Researcher: A phenylalanine sits in a loop just past the end of a helix on our target, 7,8-dihydroneopterin aldolase from Colwelliaceae. The target sequence is: MSSIYVEELEIYAILGITEEERKNKQKLIIDYWIDADIGRAMLSDDIDDCVNYRTINKKILEVVLNSSYKTIERLLGVLLDLIISFDGVLHVKLKVAKPGALRYTKNVSITAERSA

The starting nanobody, numbered sequentially along its chain, is: QVQLQESGGGLVQAGGSLRLSCAASGSILSFGNVGWYRQAPGKEREFVAGIPGYSSTKYADSVKGRFTISRDNAKNTVYLQMNSLKPEDTAVYYCAVIKLDATIGQLSNLSKVKYWGQGTQVTVSS

Folding the sequences together gives this model.
């Protein structure tokens, strides 16, 4: 079992409940780890044996850019459902960070995990 | 395991309309590649309509202009509005979630379906 790490995806999205949050996109930083069996892909040069991390990332962007969830927890749940739905994904860990959410901190983040 | 549940089937006279609904646990219908398929008695299951993620909808030629697929992300529900129904539309209709890496041209390929619903009967009388 191997883990694919996608580091610090930066994206602007609608998230939150205040009038300002409903109108203005805010920066989010997303990290995710995908556990998959990559043993066959390591032996073959066949793209069909690989977890398609490019397609996973593209779908995450599509969902987040078209979203307007009220809570970070709901966004996490949606993204976990999305990633675990790809063939070959055995486990996902997801972290969503809001830069500058607390004074004098780099960011505040919430982490969640799900197994297939 | 995602569970899909269709509703809205029934008996209708030719020329009539029905609206099918597909509900699922979780959020997969809000972002997924979703399709409607049908199986008439003695025939193979066939593609009817698809709504891939945030891409264009696709329809089988036999239903174009009469059927409309749509998505309500707030309700995590996908609909099939069926107008101008004909007796040849009689079938069990299935909601399905197609693999997220499938292309729009692959919606007719049943091997690309990841989850099937239980089906709902539509009967169109002459």

How do they meet?

Modeller: All structures here are predicted, and each effect comes from a computed assessment of the interface, not a measurement. That phenylalanine is the target's Phe86, and the binder's Leu100 rests on it. The binder's Ser27, Phe31 and Tyr54 lie against target helices, while its Lys99 and Lys114 form salt bridges with the target's Asp87.

Researcher: What does F31V do in CDR1?

Modeller: It is predicted to bind worse than the starting design. Phe31 packs against the target's Val63, Val78, Asp81 and Leu82, whereas the valine candidate has no reliable pose. Valine is probably too short to cover this largely hydrophobic patch.

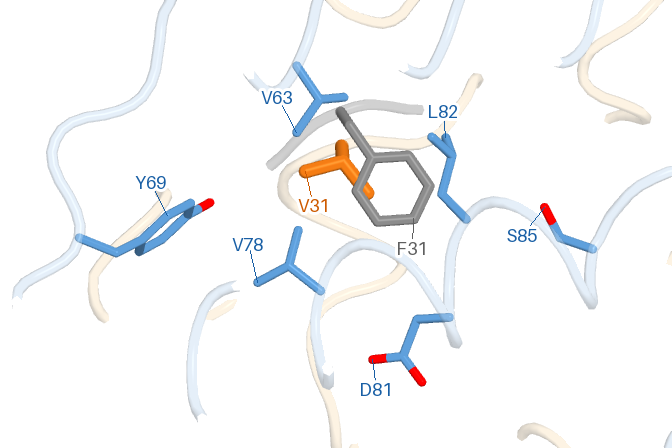
F31V near target Val63, Val78 and Leu82, with the old side chain gray, the new one orange and target residues blue. Only one of the repeated predictions is pictured each time, with dashes for its possible hydrogen bonds; only those that persist from model to model count as bonds in the text.

Researcher: And G26S together with D101T?

Modeller: The calculation favors this pair, which becomes the running best. Binder position 26 only grazes the target's Asp81, before and after. In CDR3, Asp101 brushes the target's Thr55, while Thr101 packs against Phe86. A neutral side chain with a methyl group plausibly suits that ring better than a carboxylate, though neither substitution is tested alone.

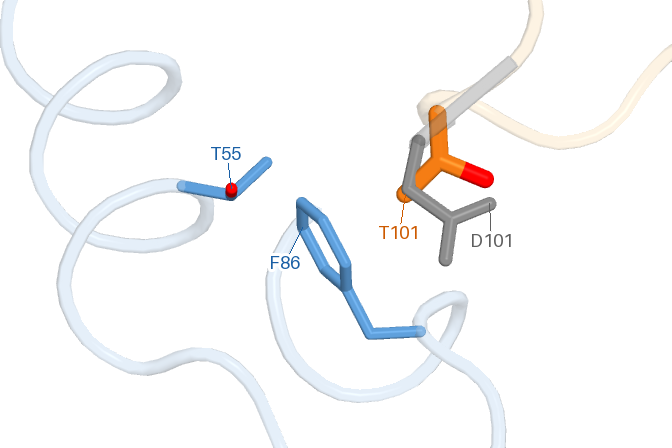
D101T with target Thr55 and Phe86.

Researcher: What about L100V with T101N?

Modeller: That candidate is disfavored. In the running best, both binder residues lean on the target's Phe86; with the substitutions, the pose is uncertain. Valine is shorter and asparagine more polar, so either could weaken the nonpolar contact.

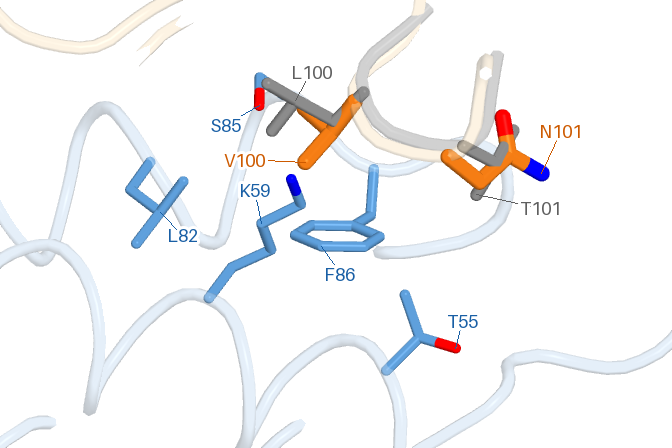
L100V and T101N near target Lys59, Leu82 and Phe86.

Researcher: How does L100I fare?

Modeller: It is predicted to bind better and is carried forward. Leu100 packs only on the target's Phe86, but Ile100 also reaches Lys59 and Leu82. The two side chains are the same size, so the gain likely comes from where they branch and how they fit.

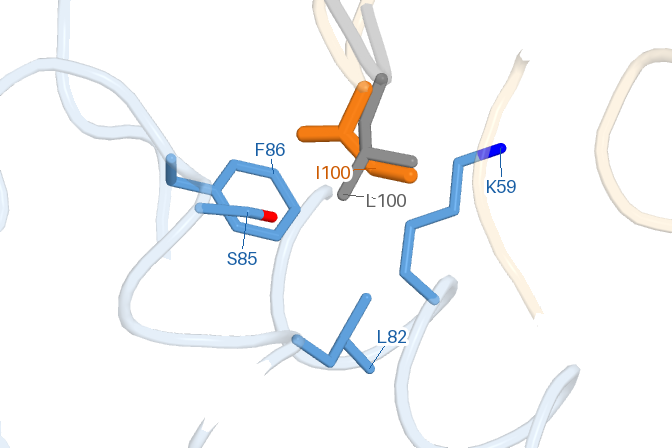
L100I with target Lys59, Leu82, Ser85 and Phe86.

Researcher: Back in CDR1, what of S27R with F31M?

Modeller: Predicted binding is far worse, and no dependable pose emerges. The binder's Ser27 touches the target's Val78 and hydrogen-bonds to Asp81, with one bond involving the backbone. Arginine might pair with Asp81, but it would also bring positive charge near the target's Arg74, and methionine lacks Phe31's flat, rigid face. Either could be responsible.

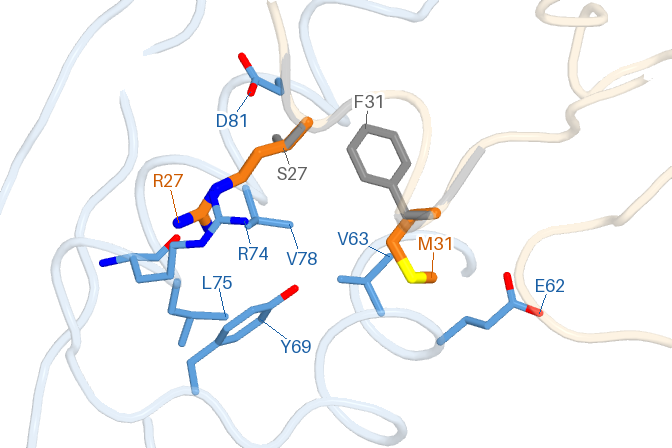
F31M and S27R laid onto the earlier pose, near target Val63, Arg74, Val78 and Asp81.

Researcher: And S27T with F31G?

Modeller: The calculation strongly disfavors it and cannot place the binder with confidence. Threonine keeps a hydroxyl like Ser27's, while glycine removes the whole side chain covering the target's Val63, Val78 and Leu82. Since F31V alone is disfavored, losing the ring is the likelier cause.

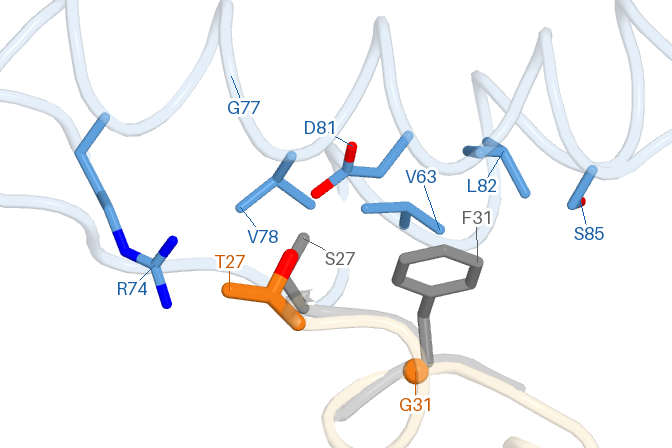
S27T and F31G laid onto the earlier pose, near target Val63, Val78, Asp81 and Leu82.

Researcher: What happens with S26P and S27P?

Modeller: This candidate is predicted to bind far worse, with an unsettled pose. The binder's Ser26 contributes little contact, but Ser27 hydrogen-bonds to the target's Asp81. Proline has neither a hydroxyl nor a backbone NH to donate, and two in a row may also distort CDR1.

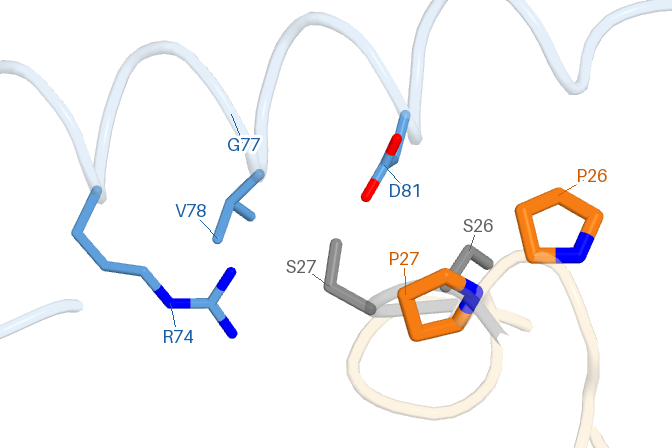
S26P and S27P with target Arg74, Gly77, Val78 and Asp81.

Researcher: Does N109D in CDR3 matter?

Modeller: The prediction is essentially unchanged, so the running best stays. Neither residue makes lasting contact with the target, which may explain why the added charge goes unnoticed.

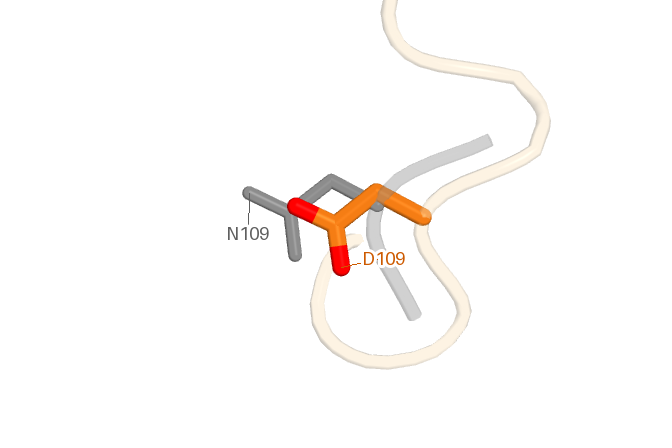
N109D, with no target residue close enough to draw.

Researcher: How about S27Y with S55G?

Modeller: The pair is favored and becomes the running best. Tyr27 gives up serine's side-chain hydrogen bond but keeps the backbone one to the target's Asp81, and it packs along Arg74, Gly77, Val78 and Asp81. Having no side chain, Gly77 plausibly leaves room for a ring to lie on the helix. The binder's framework Asn73 gains a backbone hydrogen bond to Arg74, while its Lys99 loses the salt bridge to Asp87. Binder position 55, in CDR2, has no steady contact either way, so tyrosine is the likelier contributor, though it is not isolated.

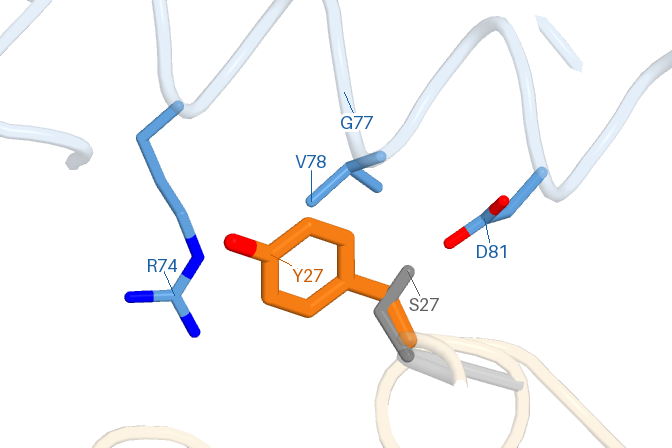
S27Y with target Arg74, Gly77, Val78 and Asp81.

Researcher: And I104P with G105S?

Modeller: The calculation rates it about level with the running best, so it is not kept. These CDR3 positions have no stable hold on the target before or after.

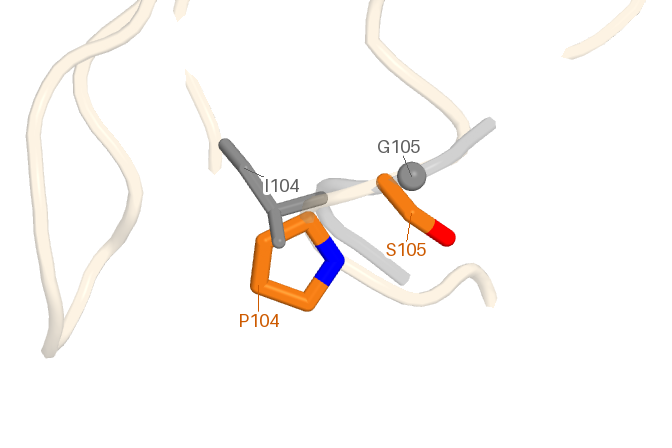
I104P and G105S, with no target residue close enough to draw.

Researcher: What does Y27R with F31Y give?

Modeller: It is strongly disfavored, and no trustworthy pose is found. Arginine replaces the ring lying along the target's helix and may repel Arg74. Tyr31 remains aromatic but adds a hydroxyl at a mostly nonpolar patch, where it could lack a partner. The two effects cannot be separated.

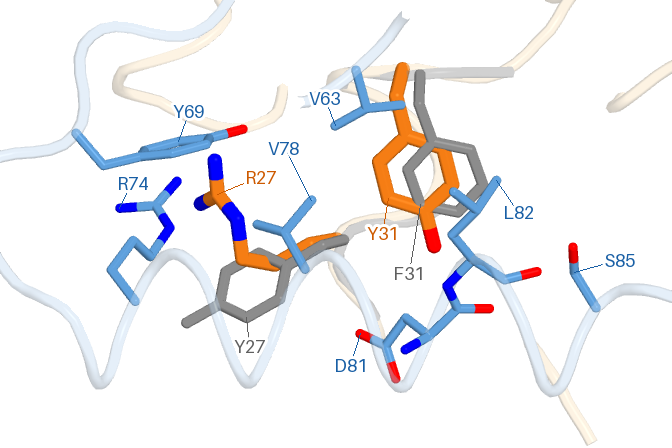
F31Y and Y27R laid onto the earlier pose, near target Val63, Arg74, Val78 and Leu82.

Researcher: What about S26R with S30L?

Modeller: That candidate is predicted to bind worse. By now the binder's Ser26 packs against the target's Asp81. Arg26 keeps that contact and adds a salt bridge, but it also comes close to the target's Arg114, and repulsion may outweigh the gain. The binder's Ser30 skims the target's Tyr69; Leu30 skims Arg74 and Val78 too, without packing firmly, and may share in the loss.

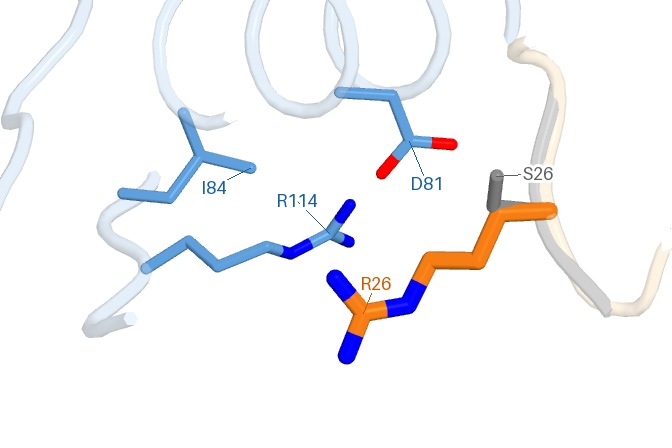
S26R with target Asp81, Ile84 and Arg114.

Researcher: And G105S on its own?

Modeller: Predicted binding hardly moves, and the running best stands. As in the earlier pairing, neither glycine nor serine engages the target steadily.

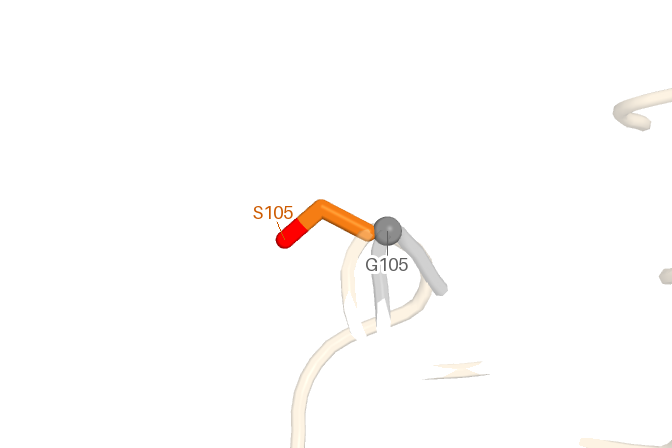
G105S, with no target residue close enough to draw.

Researcher: How does K99P come out?

Modeller: It is predicted to bind far worse and has no reliable pose. The binder's Lys99 only just reaches the target's Asp87 in the running best, so that contact hardly explains the drop. Proline may instead bend the CDR3 backbone that presents Ile100 and Thr101 to Phe86.

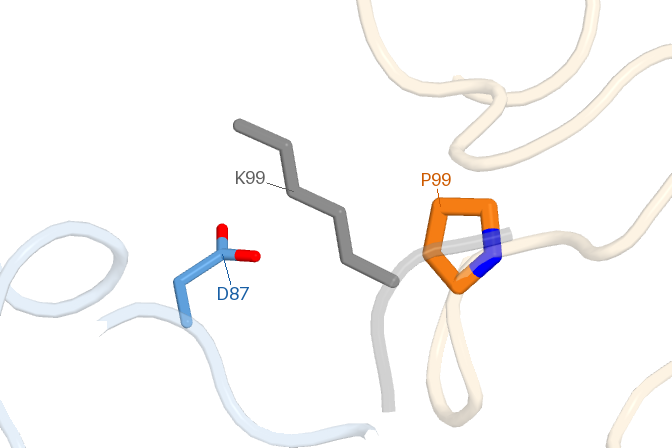
K99P laid onto the earlier pose, with target Asp87.

Researcher: And P52V with L110E?

Modeller: The calculation favors this candidate, and both substitutions are kept. Neither position, in CDR2 and CDR3 respectively, touches the target consistently before or after, but the binder's Lys99 regains its salt bridge to Asp87. A shift in loop shape is possible; the direct contacts do not explain the gain.

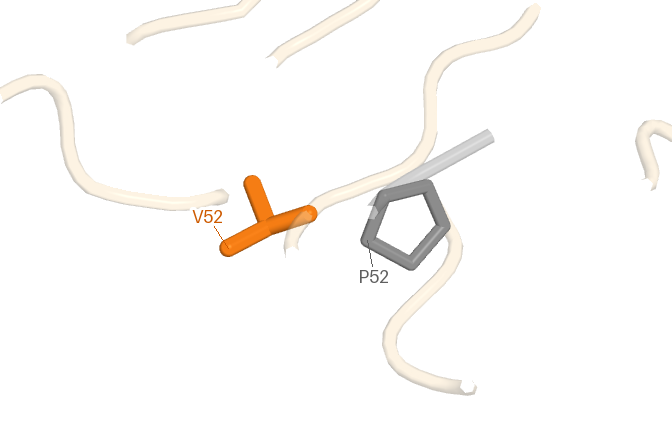
P52V, with no target residue close enough to draw.

Researcher: Which design is best overall?

Modeller: That one, carrying G26S, S27Y, P52V, S55G, L100I, D101T and L110E. It is predicted to bind far better than the start, and its modelled interface is confident. Its sequence is: QVQLQESGGGLVQAGGSLRLSCAASSYILSFGNVGWYRQAPGKEREFVAGIVGYGSTKYADSVKGRFTISRDNAKNTVYLQMNSLKPEDTAVYYCAVIKITATIGQLSNESKVKYWGQGTQVTVSS

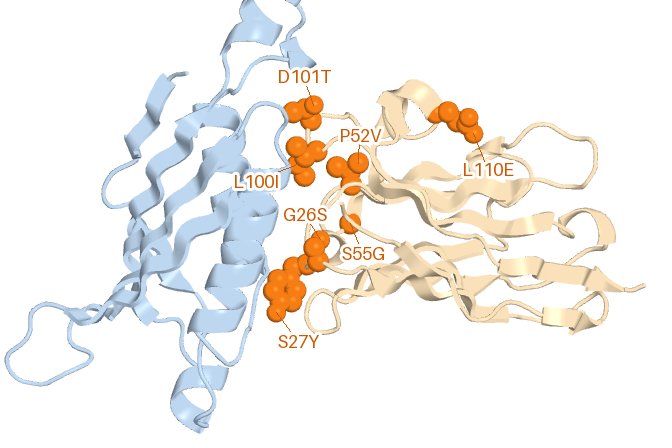
The final complex, target pale blue and binder pale orange, with side chains that differ from the start as orange spheres.

Researcher: So what does this target want from a binder?

Modeller: The predictions favor aromatic rings against its helices. The binder's Tyr27 covers the target's Arg74, Gly77, Val78 and Asp81, keeping a backbone hydrogen bond to Asp81. Phe31 now rests on Asp81, Leu82 and Ser85, and Tyr54, never varied, on Glu62, Val63 and Asn66. Around the target's Phe86, they favor branched, uncharged side chains: isoleucine at binder position 100 and, less certainly, threonine at 101.

Polar contacts complete the modelled interface. The binder's Lys99 and Lys114 pair with the target's Asp87, and Lys114 also bonds to the Ser85 backbone. Its Lys112 pairs with Asp48, and its framework Asn73 and Ala74 make backbone hydrogen bonds to the target's Arg74.

The calculation argues against replacing the binder's Phe31 or putting proline at 99. From paired substitutions only, it also disfavors proline or arginine at binder positions 26 and 27, where a positive charge drawn to the target's Asp81 must contend with the target's own arginines nearby.